Comparing minibinder variants against adenosylcobinamide kinase

Target, adenosylcobinamide kinase: MPYENYWVDERTLVVSGDFFGVSTGLLGGWKRVRHAFNHTVSEEFHSMEPAEYLRKVARGYGLKSYFGLLTSVPIEKLSVKGCGEVTVFATAGVMNPNERVGTINIIAVFECRMSRAAMLNAIITATEAKTKALLEEGHNFTGTNTDAVVVLCTQKGGYHRYCGPASEVGQKLWRCAGEAVKDSLARW

Starting minibinder: SNEDEMVKKFNSVLKKGSKHSKEQFFRFLENILKAGDVEMVERFAKAMRKFLKILKKEGLDKEESSKELQRILKEFEKFLKKARQ

Folding the sequences together gives this model.
Amino acid sequence: MPYENYWVDERTLVVSGDFFGVSTGLLGGWKRVRHAFNHTVSEEFHSMEPAEYLRKVARGYGLKSYFGLLTSVPIEKLSVKGCGEVTVFATAGVMNPNERVGTINIIAVFECRMSRAAMLNAIITATEAKTKALLEEGHNFTGTNTDAVVVLCTQKGGYHRYCGPASEVGQKLWRCAGEAVKDSLARW
Amino acid sequence: SNEDEMVKKFNSVLKKGSKHSKEQFFRFLENILKAGDVEMVERFAKAMRKFLKILKKEGLDKEESSKELQRILKEFEKFLKKARQ
Repeated sequence: MPYENYWVDERTLVVSGDFFGVSTGLLGGWKRVRHAFNHTVSEEFHSMEPAEYLRKVARGYGLKSYFGLLTSVPIEKLSVKGCGEVTVFATAGVMNPNERVGTINIIAVFECRMSRAAMLNAIITATEAKTKALLEEGHNFTGTNTDAVVVLCTQKGGYHRYCGPASEVGQKLWRCAGEAVKDSLARW
Repeated sequence: SNEDEMVKKFNSVLKKGSKHSKEQFFRFLENILKAGDVEMVERFAKAMRKFLKILKKEGLDKEESSKELQRILKEFEKFLKKARQ
């Protein structure tokens, strides 16, 4: 079953736990965090420095230990897919006209132990799956300038040195990320 | 204001959220209390009091989610009273 400790309001997905993680997003890098969120920006975003806006969103939710992601994609387009110990939360969308894709954000939760290399490998695998999903859905590009991936690892359970598409957990990530991106696109 | 923004979030989750999101949001609030950060507990308590006042004015204070929020607020208030000693 998918990772269960998350909730969604009108603009934001909040995922909670006790994670060691890595993020390619604003204020990212390696960090132990209690939360990750994906937030559909308001008009206020355009009048603020992006990191300042991100911190303001987190403060409004009372989050002190987090990775945050921002998107123009409405949060109701969220797709959640689970494959064993892997859960993927994704938002994706095509913004009219000219096939412009809104920022594609992926949060992947791994209920297992992972080496740091495996966690970085997960970013590659998720990106490959997202790209394949976009191409299979008929789009002629592979993402946006601002796409981000958050990898969250509980560091409990079985140990994985790899997360490539042929590895045990990488196969699960590949499938769930592709399905979540396609499902999110289909919700338009 | 900060309280007003937080009240909007309560309204969004508790009136429009899925059953899953409501349940997990209550657990989120309980974990805020468990973390024991007095400033954060006070901020959330203030927002909960304001939101519950709005729900009472709207005739929604007897709803299951309103009752659960009232229970959680009582635990927040108990913590804050003890923290002031």

Nothing here comes from measurement; every structure and outcome is a prediction.

1. F28N is predicted to bind far worse than the running best, which for now is the starting design. F28, on the binder's second helix, rests against target W7, H35 and L63. The variant cannot be placed reliably on the target, probably because a small, polar asparagine is a poor replacement for a ring among these largely nonpolar surfaces.

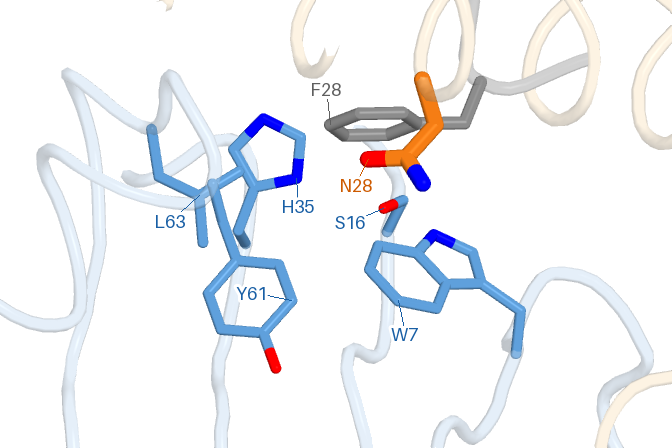
F28N near target W7, H35 and L63, with the old side chain in gray, the new one in orange and target residues in blue. Here and below, any dashes link polar atoms that lie close in one sampled model; the text goes by what most predictions agree on, which may be fewer bonds.

2. In silico, the affinity of I32L/M40G declines relative to the running best. M40, on the binder's third helix, lies against target G62 and K64, while I32 on the second only grazes G62. Neither replacement holds a steady contact. Binder E39 gains a salt bridge to target K64, and binder F44 reaches target Y61, apparently without making up the difference. Glycine may cost both packing and helix stability, though its effect is not isolated.

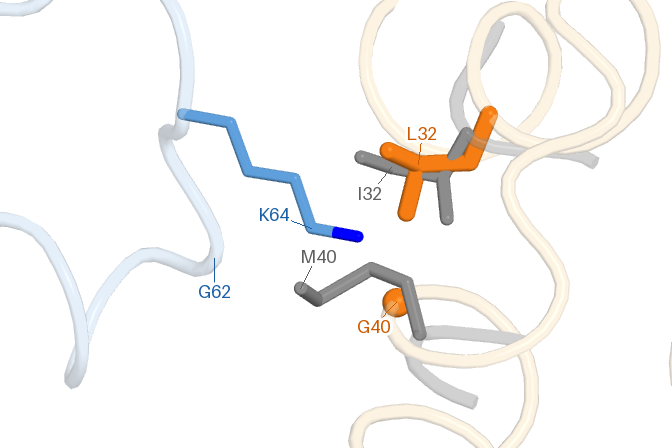
I32L/M40G with target G62 and K64.

3. In this model, K9R/F44S appears to leave binding about the same, and the running best stays. K9, on the binder's first helix, touches target G60 and Y61. Arginine keeps Y61, reaches target W7, forms a salt bridge with target D9 and hydrogen-bonds to the G60 backbone. On the third helix, however, serine gives up F44's contact with target G62, and binder Q24 and F28 lose some packing. The gains and losses may cancel.

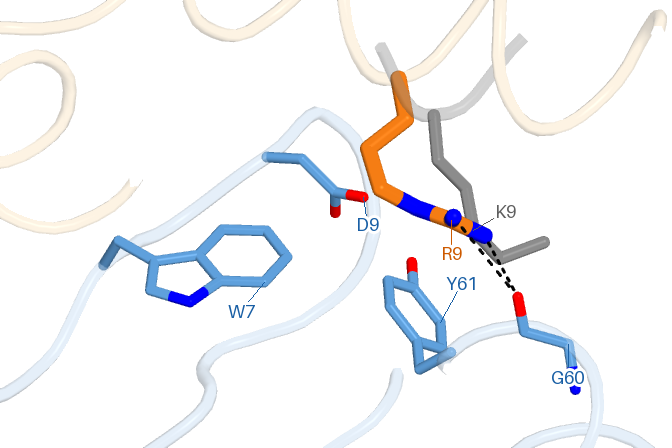
K9R with target W7, D9, G60 and Y61.

4. The modelled complex with S12Y/H20I is much weaker than with the running best. Binder S12 hydrogen-bonds to the backbone of target E10, while H20, on the binder's second helix, lies against target E4 and Y6 and hydrogen-bonds to their backbone. No trustworthy binding mode emerges for the variant. Isoleucine's side chain cannot make such bonds, and tyrosine may be too bulky, so either could be responsible.

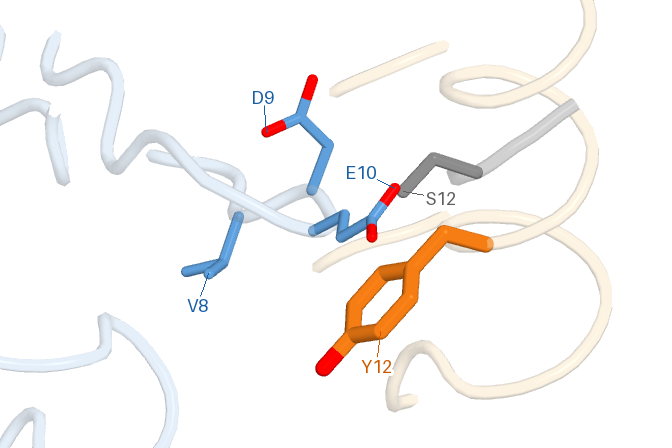
S12Y beside target V8, D9 and E10.

5. Introducing H20N/F28K is expected to lower binding sharply, and leaves the binder's position uncertain. Asparagine can hydrogen-bond, but may not match histidine's reach toward target E4 and Y6. Lysine brings a charge to the spot where F28 covers target W7 and L63, plausibly repeating the problem of F28N.

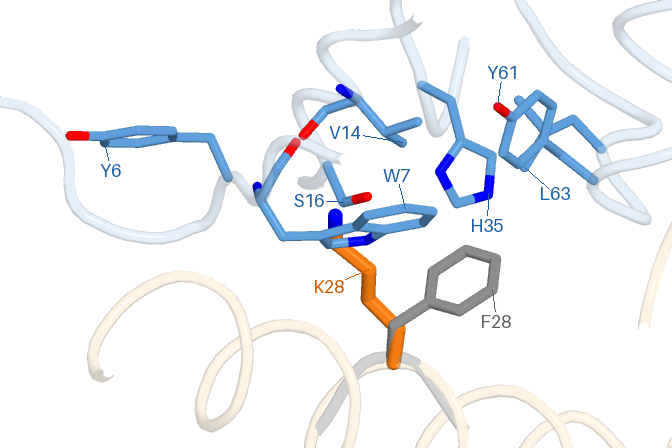
F28K overlaid on the running best's pose, near target W7, H35 and L63.

6. Between the running best and S12H/H20L, the better predicted binder is the running best, by far. The variant has no dependable placement. Like isoleucine, leucine lacks the polar atoms that link binder H20 to the backbone of target E4 and Y6, although replacing the small serine beside target E10 could also matter.

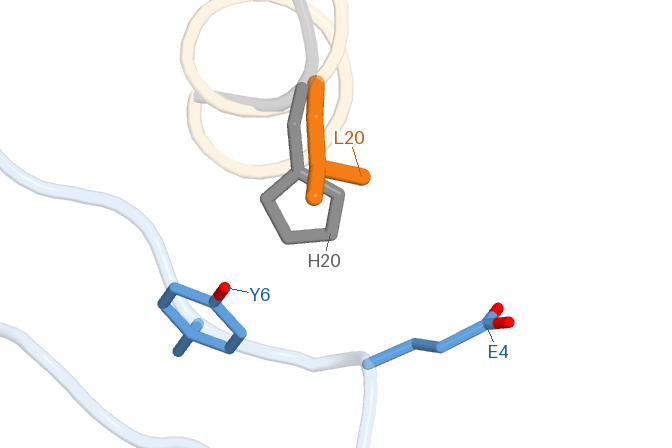
H20L overlaid on the running best's pose, with target E4 and Y6.

7. Against the running best, M6Q is predicted to bind worse. Both methionine and glutamine at this first-helix position only brush target G60, so the contacts do not explain the decline.

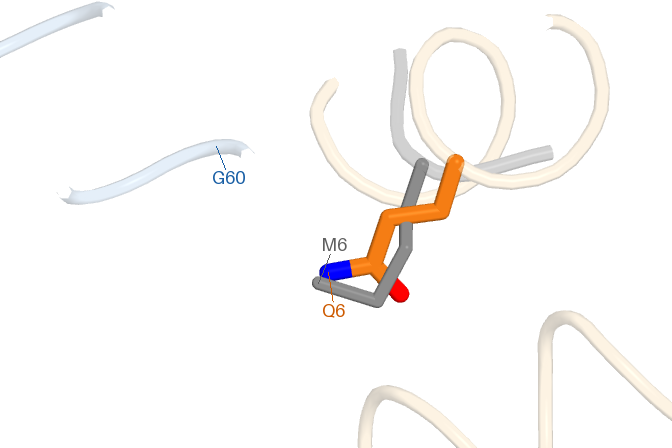
M6Q beside target G60.

8. The computed affinity of V13A falls far below that of the running best. V13, on the binder's first helix, nestles against target W7 and D9, whereas the variant finds no convincing fit. Alanine is just two methyl groups smaller, which suggests that filling this space matters a great deal.

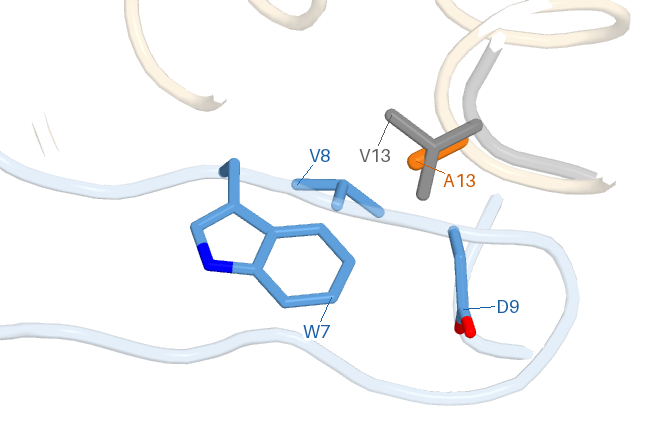
V13A with target W7, V8 and D9.

9. In this model, H20Y/Q24W appears to leave the binder much worse at binding. In the running best, these second-helix neighbours share target Y6, with H20 also meeting target E4 and Q24 meeting target W7. Two larger rings may crowd the target strand, but the variant's placement is too uncertain to tell.

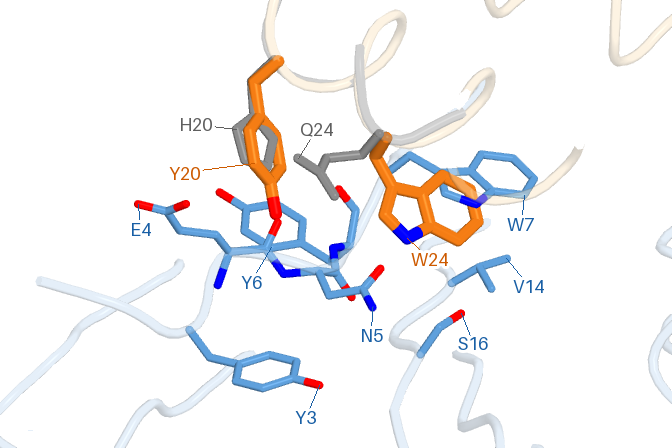
H20Y/Q24W overlaid on the running best's pose, near target E4, Y6 and W7.

10. The complex with M40V/F44H is predicted to be tighter, and this variant becomes the running best. Valine keeps methionine's contact with target K64 but not with G62. Histidine lies against target G62 as phenylalanine does, and adds a hydrogen bond to its backbone. Glycine leaves backbone accessible, so a polar ring may suit this loop, though neither substitution is tested alone. Elsewhere, binder M6, K16 and F28 gain contacts with target G62, E10 and V14 respectively, while binder S12, V13 and Q24 give some up.

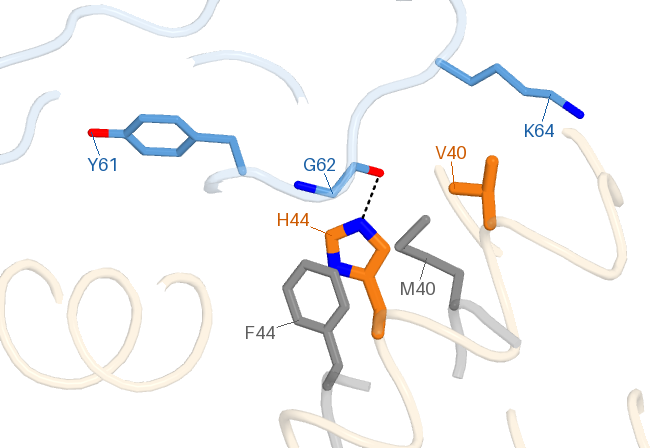
M40V/F44H with target Y61, G62 and K64.

11. Introducing S21A is expected to weaken binding greatly. S21, on the binder's second helix, touches target W7 and hydrogen-bonds to the backbone of target V8. Alanine makes no lasting contact, and the binder sits differently. Since only a hydroxyl is removed, that hydrogen bond probably helps align the binder with the strand.

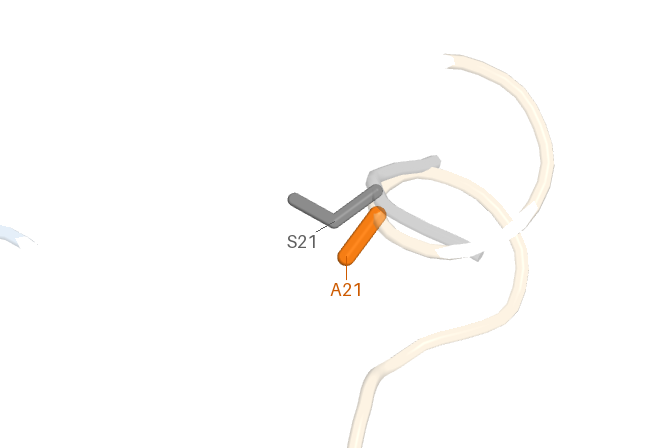
S21A, with the running best overlaid on the variant's pose.

12. Of the running best and M6V/H20R, the running best is by far the stronger predicted binder. Its M6 touches target Y61 and G62 and shares a backbone hydrogen bond with target G60. The variant adopts another orientation, with binder V6 against target D9 and R20 keeping none of histidine's links to target E4 and Y6. Losing H20 is a plausible cause, but valine may contribute.

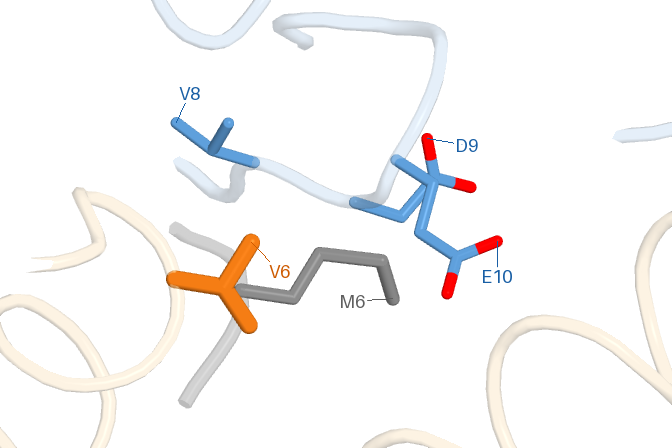
M6V near target V8, D9 and E10, with the running best overlaid on the variant's pose.

13. For E39Q, predicted binding is worse than for the running best. E39, on the binder's third helix, forms a salt bridge with target K64, which glutamine scarcely reaches. Binder A35 also loses contact with target R34. Glutamine is nearly the same shape as glutamate, so the negative charge is probably what counts.

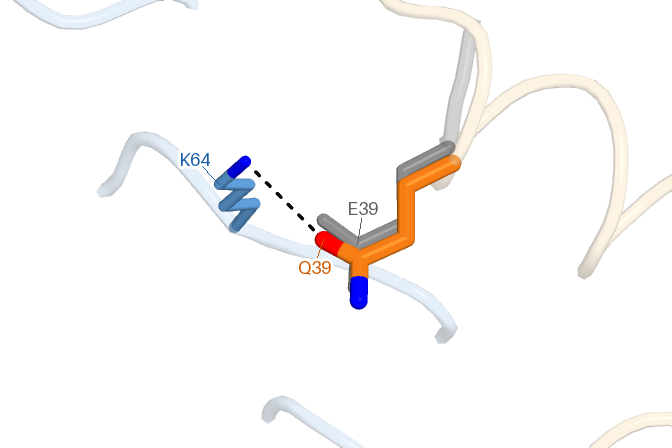
E39Q beside target K64.

14. In silico, N2D/I32L has lower affinity than the running best. N2, on the binder's first helix, leans on target R59, and binder I32 skims target H35. Neither replacement keeps a steady contact, even though aspartate could in principle pair with arginine. Binder S12 regains its bond to the target E10 backbone, but binder H44 loses its bond to target G62, and binder M6 and A35 lose packing. The two substitutions' effects cannot be separated.

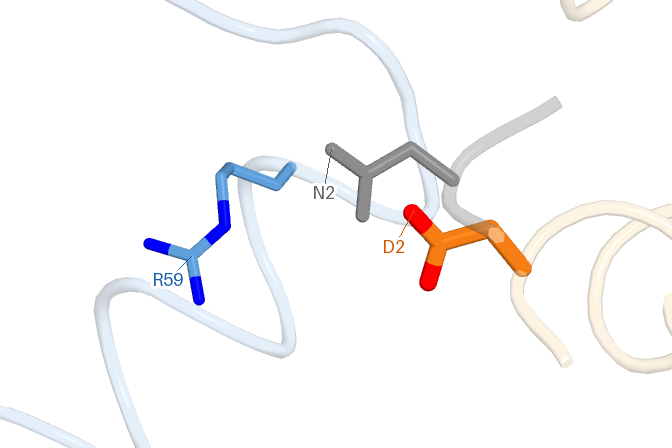
N2D beside target R59.

15. Introducing N31H/D37L is predicted to reduce binding severely, with no reliable arrangement for the complex. D37, in a binder loop, forms a salt bridge with target K64 that leucine cannot make. N31, on the second helix, lightly touches target S16, G17, R34 and H35, where histidine may fit poorly. Either change could account for the result.

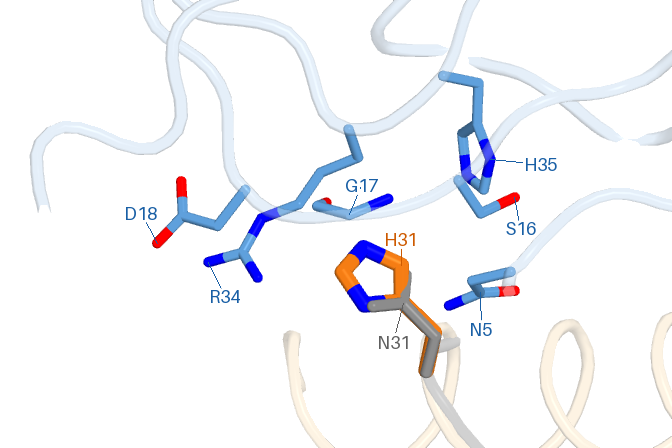
N31H overlaid on the running best's pose, near target S16, G17, R34 and H35.

16. Between the running best and R43F, the better predicted binder is the variant, which is carried forward. R43, on the binder's third helix, only glances off target G62, L63 and K64, while phenylalanine settles against G62. A flat ring may cover glycine better, and removing a positive charge near K64 may also help. Binder S12 gains a hydrogen bond to target E10, although binder K16 loses its salt bridge there and binder M6 and H44 stop packing against G62.

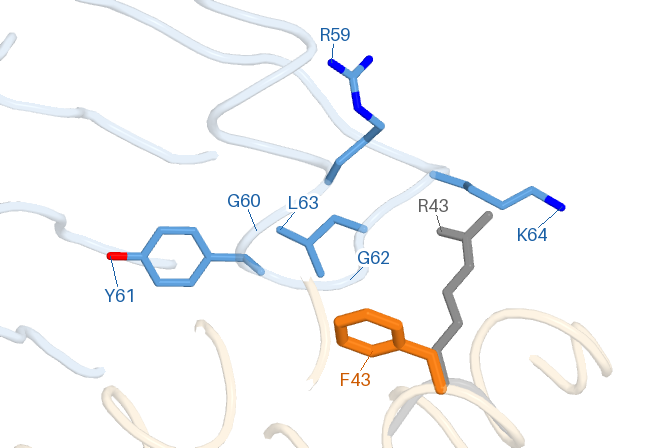
R43F beside the target stretch from R59 to K64.

17. M6H is computed to bind far worse than the running best. Binder M6 rests on target Y61, whereas histidine merely grazes target G60. Binder N2, S12 and N31 also lose contacts with target R59, E10 and S16 respectively. Together with M6Q, this suggests that a flexible, nonpolar side chain suits the position better than a polar one.

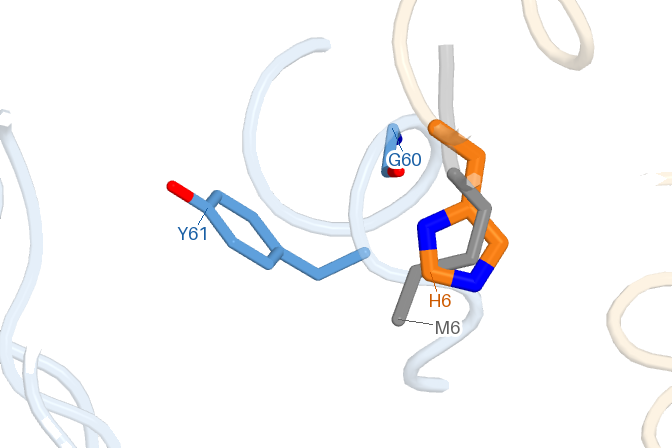
M6H with target G60 and Y61.

The best design overall is M40V/R43F/F44H, which has a confidently modelled interface and is predicted to bind far better than the start: SNEDEMVKKFNSVLKKGSKHSKEQFFRFLENILKAGDVEVVEFHAKAMRKFLKILKKEGLDKEESSKELQRILKEFEKFLKKARQ

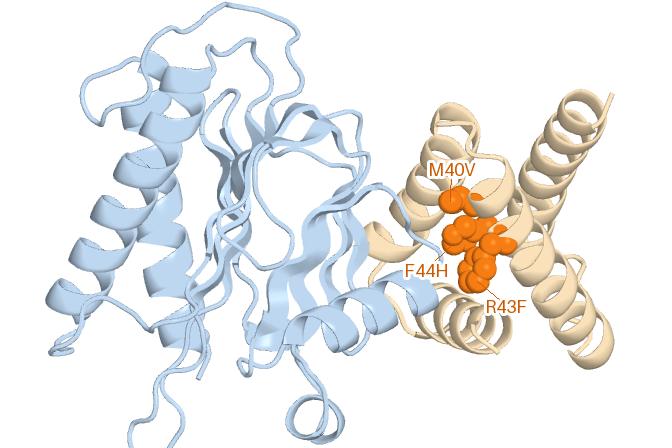
The final complex, with the target in pale blue, the binder in pale orange and the M40V/R43F/F44H side chains as orange spheres.

The predictions favor a binder that surrounds target W7 with nonpolar side chains, here V13, F25 and F28, and hydrogen-bonds to the nearby target backbone through S21 and H20. Single substitutions support V13, S21 and F28. The case for H20 is less direct: every variant lacking it is predicted to bind far worse, but each carries a second change.

Along target Y61 to K64, the predictions favor methionine at binder position 6, an aromatic ring at 43, and a compact valine at 40 paired with a hydrogen-bonding histidine at 44. Acidic side chains at binder positions 37 and 39 complement target K64, with the cleaner evidence at 39. The changes to avoid are polar replacements for binder M6 or F28, shrinking V13, removing the hydrogen-bonding groups of H20 or S21, and neutralizing the acids that face target K64.